Target, a bacterial HicB family protein: MLKKYTLLYWQDGKWLVGRLRERSDVFSQGKTLSELESNIQEALSLMEDTDFENLPAGFKIKEMTVETQ

Starting antibody Fv, heavy and light chains: VH: EVQLVESGGGLVKPGGSLRLSCAASGFTISEDIMHWVRQAPGKGLEWVSSILLSGILIYYADSVKGRFTISRDNSGNSLFLQMNSLRVEDTAVYYCARINDDDDDDDDLYGRINWGQGTLVTVSS VL: QSVLTQTPSASGTPGQRVTISCSGSRSLIGNHDIYWFQQFPGAAPQLLIYRNNKRPSGVPARFSGSKSDTSASLAISGLRSEDEAHYYCAAWLQSVLELVFGGGTKVTVL

Folding the sequences together gives this model.
Amino acid sequence: MLKKYTLLYWQDGKWLVGRLRERSDVFSQGKTLSELESNIQEALSLMEDTDFENLPAGFKIKEMTVETQ
Amino acid sequence: EVQLVESGGGLVKPGGSLRLSCAASGFTISEDIMHWVRQAPGKGLEWVSSILLSGILIYYADSVKGRFTISRDNSGNSLFLQMNSLRVEDTAVYYCARINDDDDDDDDLYGRINWGQGTLVTVSS
Amino acid sequence: QSVLTQTPSASGTPGQRVTISCSGSRSLIGNHDIYWFQQFPGAAPQLLIYRNNKRPSGVPARFSGSKSDTSASLAISGLRSEDEAHYYCAAWLQSVLELVFGGGTKVTVL
């Protein structure tokens, strides 16, 4: 299942550095944007694998739209 | 002749603090990935923390989060590990390490790692 | 938490081939570069193999590395008494700047 994420990224020395807007605990680096995107995808996968490890069987997912300040 | 030299180890009681230093020579650490790795007596190697650049990207092992802080002083070419709330299980030789990420067409050097000699931390009542 | 498993010991006589294995998941071994370190008693680890199968300058050709999706191997051909040491595998998780170490294998030369 594909989800959309927003990559915030910038140049820092010889590295592109980035993090996901929707998940501030997911950040990484790369020499190119493609490398950064690949590393972000892996970092996200590693975090998502731990997100569900202790949840009860049959948990449900619902997207919410919220107004933020 | 890349060299990493650790210092600041010693004997401390549980709950105490120590600050470890790693002096680098033969390279500039400003764009390198730097690590702390530890080894309890008679045990294997355990990753502790890593830092990239000026501290924009920092990672810690779960066992040390909230107690240890990695930092660097690029103008002094040094890496630090501030260790607070020390426990007996933190007793180990602490190594600093560097992964060479310089990809200037010398592919033979890319991804190589250099180790310091280590500094012993003993946490005992 | 990701785990690399090594057999704790291996042995051989001088001249024999010794193989050290390092086991883990596809997401850990298959997707990441594997390193090997040699450590003599009382000394710091030293890089032996990087990026799965590459030897740094000064490491003898009798050391070689290989991997599959779930296993990595270090082979020592023509075992010598000076090869008696601990050997550690590690996976380099570049995306999160983590080195995941195996538990180590003590090689004994009989």

The target site comprised strand residues Trp10, Asp12, Trp15, Val17, Arg19, Phe27, Ser28 and Gln29, loop residues Gly13, Lys14 and Lys31, and helical residues Glu35, Asn39 and Glu42. Every structure and binding effect described here was predicted by computation, not measured. Numbering runs sequentially along each chain, and "the parent" means the best design at that point.

## Variant 1

Heavy Arg112Pro, set against the starting design, gave better predicted binding and became the parent. The start could not be placed reliably on the target, and the new CDR-H3 proline made no lasting contact. Proline restricts the backbone, so it may have helped by shaping the loop.

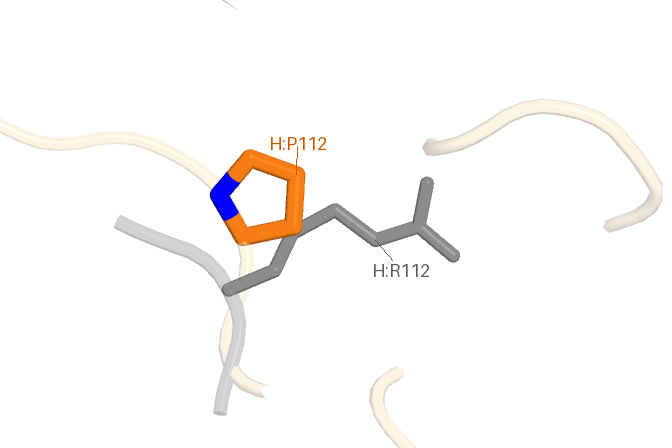
Heavy Arg112Pro, with no target residue near enough to draw; close-ups show old side chains gray, new ones orange and target residues blue. Dashes in these pictures mark polar contacts in a single prediction; the discussion ignores those that don't recur across predictions.

## Variant 2

Heavy Leu109Asp, placed in the parent, left predicted binding about where it was. The CDR-H3 leucine had rested against target Glu35 and made a backbone hydrogen bond to target Lys31, which aspartate only grazed. Heavy Tyr110 lost its hydrogen bond to target Glu35 while heavy Asp108 gained contact there, suggesting an adaptable stretch of loop.

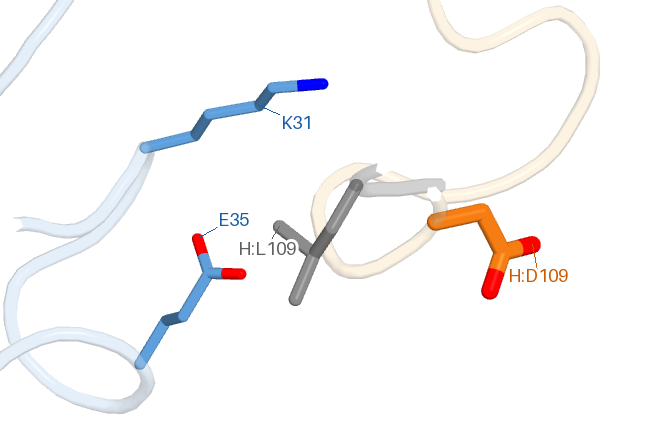
Heavy Leu109Asp beside target Lys31 and Glu35.

## Variant 3

The binder was altered by heavy Ile56Phe. Its predicted grip tightened, and the edit was kept. In CDR-H2, isoleucine had brushed target Val17 and Phe27, while phenylalanine held no consistent contact, so direct packing did not explain the gain. Heavy Ser54 picked up target Trp15 and a hydrogen bond to the target Asp12 backbone, though heavy Asp32 lost its salt bridge to target Lys14.

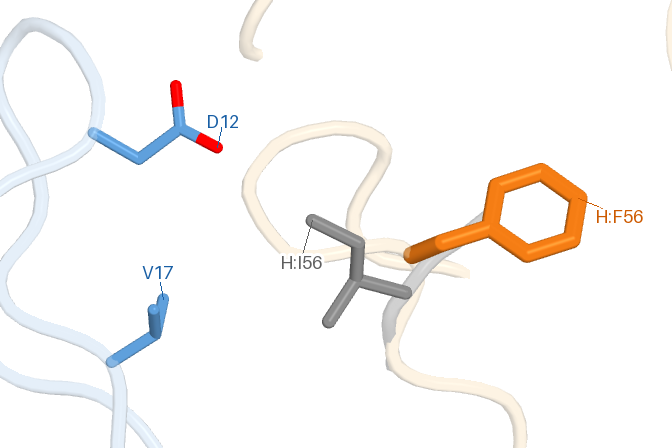
Heavy Ile56Phe with target Asp12 and Val17.

## Variant 4

Next came heavy Leu57Pro, which was predicted to enhance binding and was carried forward. Proline kept leucine's contacts with target Val17 and Phe27 but gave up Ser28. The pose shifted: heavy Leu53 settled against target Asp12 and Trp15, while heavy Glu31 left target Gly13 and Lys14. A stiffer CDR-H2 may have suited these strands.

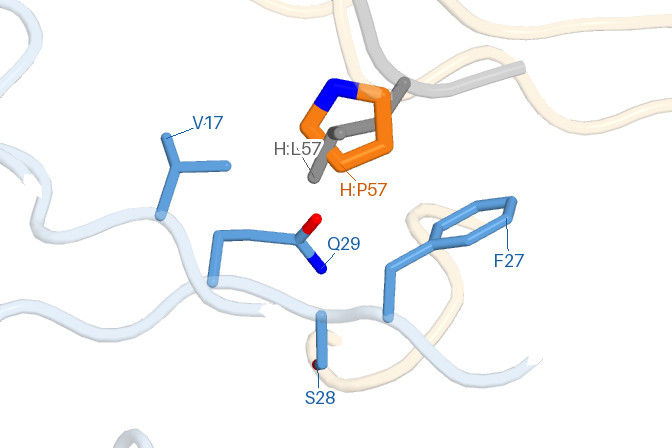
Heavy Leu57Pro with target Val17, Phe27, Ser28 and Gln29.

## Variant 5

When light Leu93Arg was introduced, the modelled complex was about as tight as before. Unlike leucine, the longer arginine reached from CDR-L3 to target Glu42 and Leu46. Heavy Asp101 gained a salt bridge to target Lys31, but heavy Asp108 came close to the like-charged target Glu35, and heavy Tyr59 lost packing against target Gln29. These changes may have cancelled out.

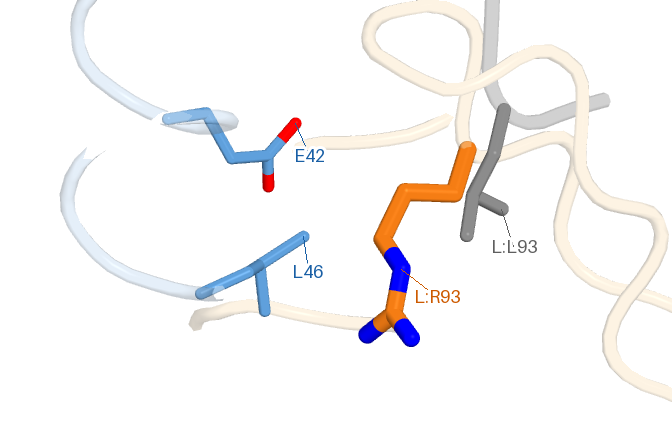
Light Leu93Arg near target Glu42 and Leu46.

## Variant 6

Heavy Ile99His + light Trp92Tyr, compared with the parent, improved predicted binding, and both were kept. Neither residue at heavy 99, in CDR-H3, engaged the target. In CDR-L3, tyrosine just reached target Trp15, where tryptophan had made no stable contact. So small a change explained little, and neither edit could be credited alone.

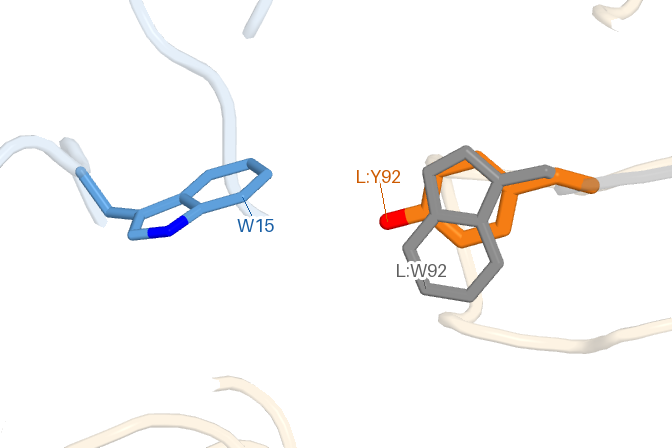
Light Trp92Tyr near target Trp15.

## Variant 7

Heavy Tyr59Leu + light Tyr92Trp shifted predicted binding sharply for the worse, leaving no dependable pose. In CDR-H2, Tyr59 had lain against target Phe27 and Gln29, hydrogen bonding to the former's backbone and to the latter. Leucine has neither the ring nor the hydroxyl. That made it the likelier cause, although the light-chain reversion, at a marginal contact with target Trp15, was not tested separately.

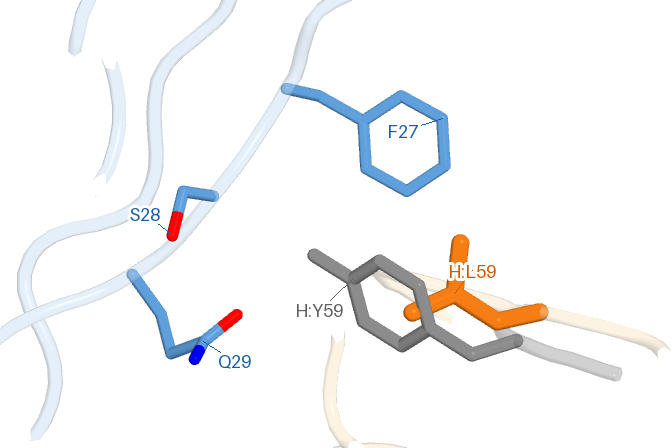
Heavy Tyr59Leu with target Phe27, Ser28 and Gln29.

## Variant 8

Light Leu93Arg was applied again, now to the newer parent, and the predicted grip stayed much the same. Leucine here skimmed target Glu42, and arginine again met Glu42 and Leu46. In both backgrounds, added contact with this helix brought no clear benefit.

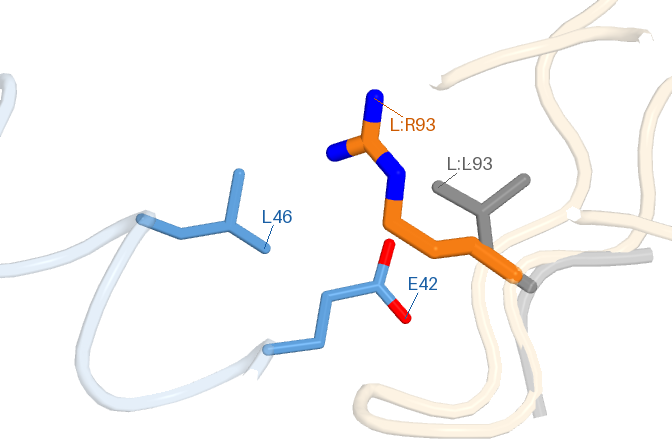
Light Leu93Arg alongside target Glu42 and Leu46.

## Variant 9

For heavy Pro57Phe, the prediction was a large reduction in binding. Phenylalanine retained target Val17 and Phe27 and added Gly18 and Ser28, but heavy Leu53 lost target Asp12 and Trp15. Since proline had also beaten leucine, a compact, rigid residue that positioned CDR-H2 seemed to matter more than extra contact.

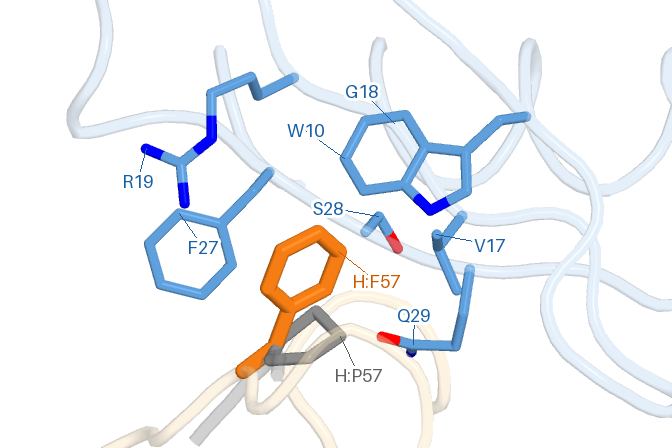
Heavy Pro57Phe among target Val17, Gly18, Phe27 and Ser28.

## Variant 10

With heavy Asp102Gln, the computed complex was essentially no tighter or weaker. This CDR-H3 residue's salt bridge to target Lys14 became a hydrogen bond, so a neutral polar partner apparently served about as well.

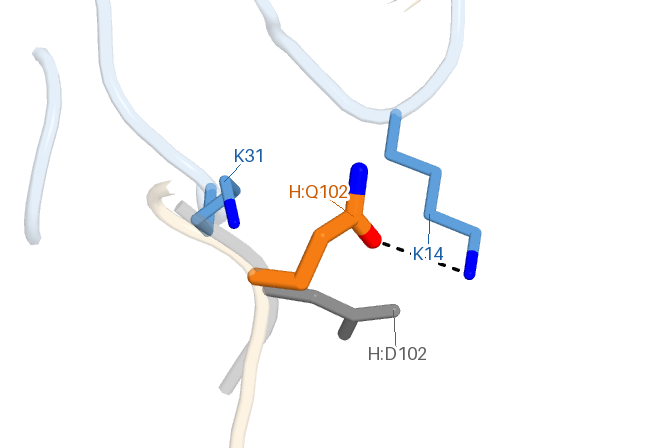
Heavy Asp102Gln near target Lys14 and Lys31.

## Variant 11

Heavy Phe56Ile, relative to the parent, was far worse in predicted binding. By now the phenylalanine was nestled against target Trp10, Val17, Arg19 and Phe27, and isoleucine reached only Phe27. Light Gln94 also lost target Trp15. A broad ring probably spanned this largely hydrophobic patch as a shorter, branched side chain could not.

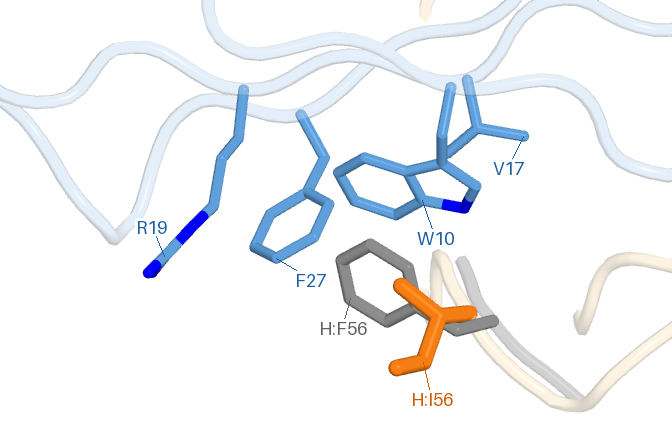
Heavy Phe56Ile with target Trp10, Val17, Arg19 and Phe27.

## Variant 12

Heavy Ser54Pro + light Ser95Asn greatly weakened predicted binding, and no reliable pose remained. Heavy Ser54 had hydrogen bonded to target Asp12 through both backbone and side chain, and proline lacks an amide hydrogen and a hydroxyl. Light Ser95, in CDR-L3, had made backbone hydrogen bonds to target Ser28 and Gln29, touched Asn39 and hydrogen bonded to Glu42. Asparagine may have crowded that space, but either edit could have been responsible.

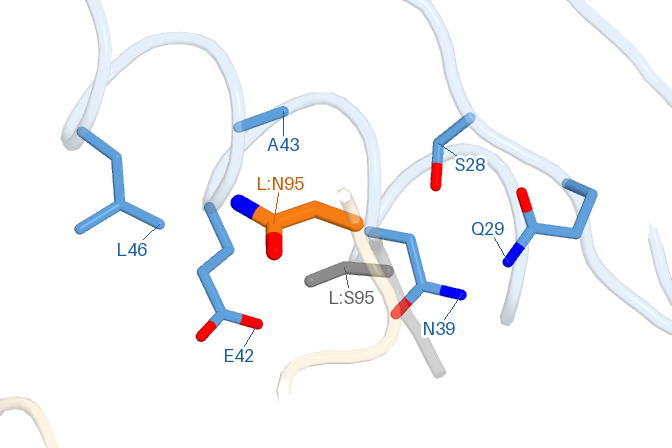
Light Ser95Asn with target Ser28, Gln29, Asn39 and Glu42.

## Variant 13

Changing the binder by heavy Asp102Asn kept its predicted hold about level. Like glutamine, asparagine hydrogen bonded to target Lys14 in place of the salt bridge, again suggesting that the charge was dispensable.

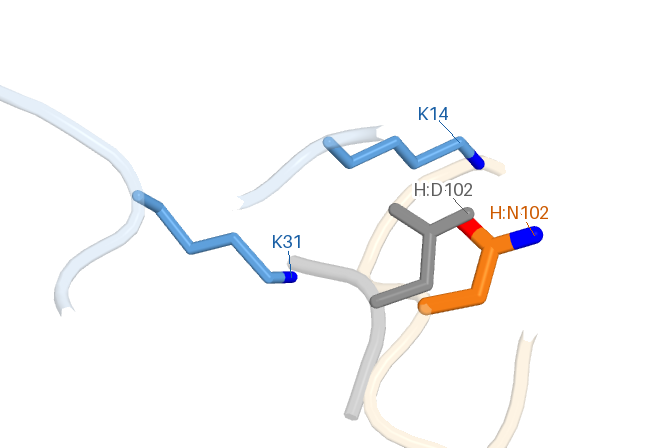
Heavy Asp102Asn near target Lys14 and Lys31.

## Variant 14

Heavy Leu53Ile was predicted to do little to binding. Isoleucine preserved the CDR-H2 packing against target Asp12 and Trp15, as might be expected of a similar aliphatic residue. Heavy Asp102 gained a salt bridge to target Lys31, while hydrogen bonds from the heavy Ser54 backbone to target Asp12 and from light Gln94 to target Asn39 disappeared.

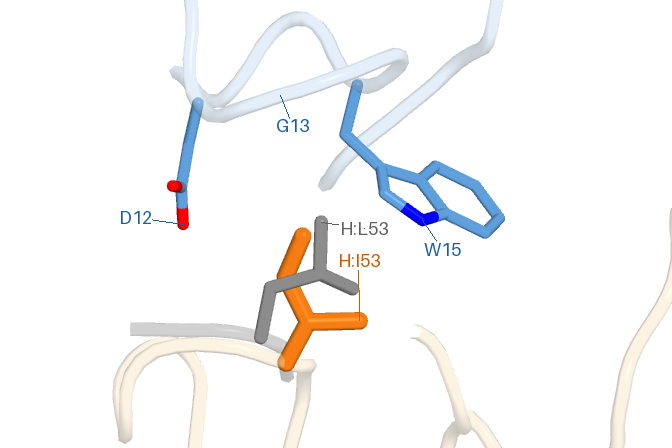
Heavy Leu53Ile with target Asp12, Gly13 and Trp15.

## Variant 15

Once heavy Leu52Ala was introduced, the modelled complex was much weaker. Leucine had bridged target Trp15 and Gln29, whereas alanine reached only Trp15. Its CDR-H2 neighbours suffered too, with heavy Leu53 and the Ser54 backbone losing target Asp12 and heavy Phe56 losing target Arg19. Leucine's bulk probably helped seat the loop.

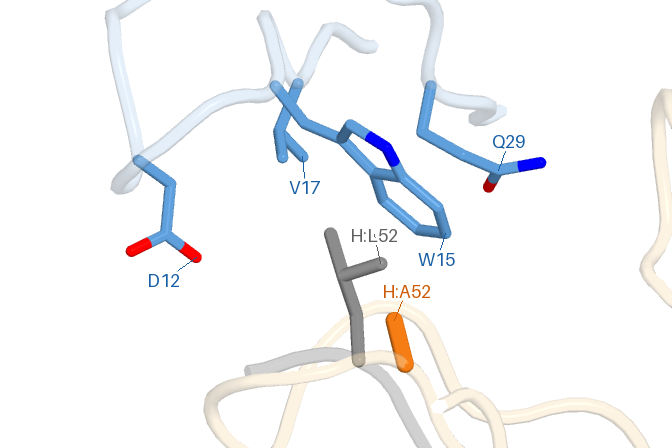
Heavy Leu52Ala with target Asp12, Trp15, Val17 and Gln29.

## Variant 16

Heavy Asn100Asp came out roughly equivalent to the parent in predicted binding. Neither side chain at this CDR-H3 position stayed in touch with the target, consistent with the added charge mattering little.

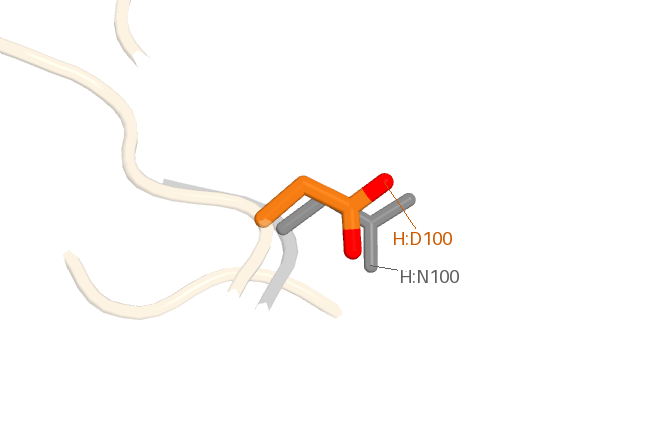
Heavy Asn100Asp, with no target residue close enough to draw.

## Variant 17

Heavy Leu52Tyr + light Ser95Leu moved predicted binding far in the unfavorable direction, and the antibody could no longer be placed with confidence. Tyrosine may have overfilled leucine's space by target Trp15 and Gln29. At light 95, leucine added bulk and removed the hydroxyl suited to target Glu42. The two effects could not be separated.

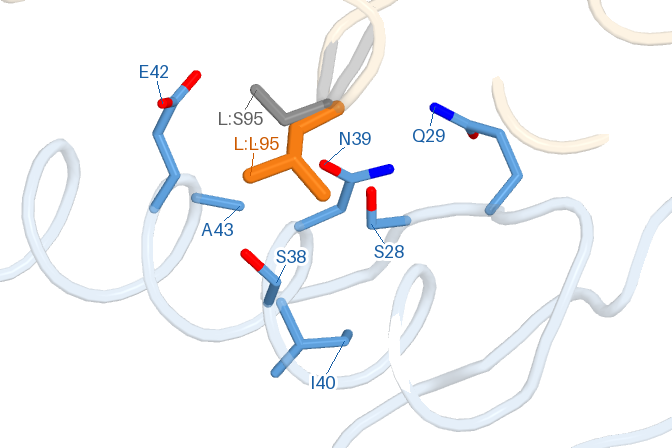
Light Ser95Leu, laid onto the parent's pose, with target Ser28, Gln29, Asn39 and Glu42.

## Variant 18

The binder received heavy Leu53Val, and its predicted grip was largely unchanged. The shorter valine kept target Trp15 but lost Asp12, and the heavy Asp102 salt bridge to target Lys14 also vanished. Leucine, isoleucine and valine all touched target Trp15, which may have been enough.

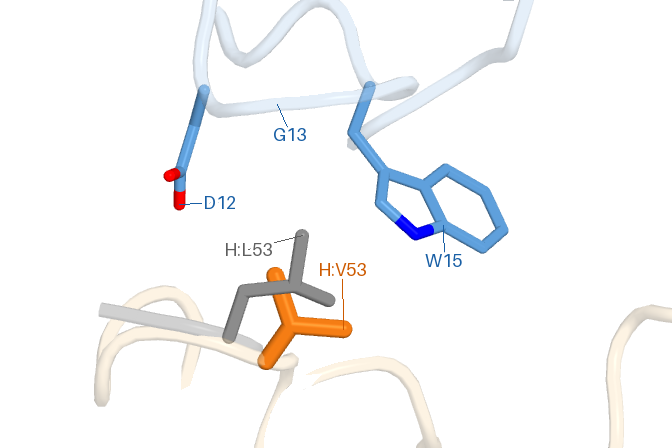
Heavy Leu53Val with target Asp12, Gly13 and Trp15.

## The best design and what the target wants

Variant 6 was the best overall, carrying heavy Ile56Phe + Leu57Pro + Ile99His + Arg112Pro and light Trp92Tyr. It had a confidently modelled interface and far better predicted binding than the start.

Its sequence: VH: EVQLVESGGGLVKPGGSLRLSCAASGFTISEDIMHWVRQAPGKGLEWVSSILLSGFPIYYADSVKGRFTISRDNSGNSLFLQMNSLRVEDTAVYYCARHNDDDDDDDDLYGPINWGQGTLVTVSS VL: QSVLTQTPSASGTPGQRVTISCSGSRSLIGNHDIYWFQQFPGAAPQLLIYRNNKRPSGVPARFSGSKSDTSASLAISGLRSEDEAHYYCAAYLQSVLELVFGGGTKVTVL

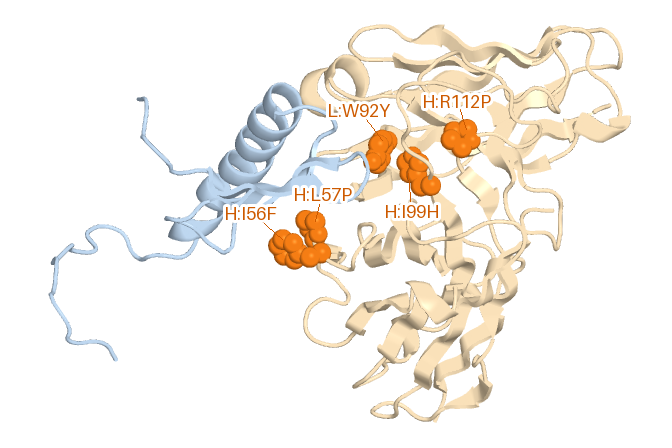
The final complex, with the target pale blue, the binder pale orange and side chains that differ from the start as orange spheres.

The predictions favored a well-seated CDR-H2 across the target's strands. That meant an aromatic ring at heavy 56 against target Trp10, Val17, Arg19 and Phe27, proline at heavy 57, and leucine at heavy 52 between target Trp15 and Gln29. Heavy 53 accepted any of the aliphatic residues tried, and heavy 102 any of the polar partners tried for target Lys14.

Heavy Ser54 and Tyr59 and light Ser95 supplied hydrogen bonds and looked worth preserving, although each was changed only alongside another edit. Light His32 and Gln94 added polar links to target Glu42 and Asn39, and heavy Asp101 reached target Trp15 and Lys31, but none of these was varied.

The predictions argued against shrinking heavy 52 or 56, putting a bulky ring at heavy 57, or assuming that more contact, as at light 93, would mean tighter binding.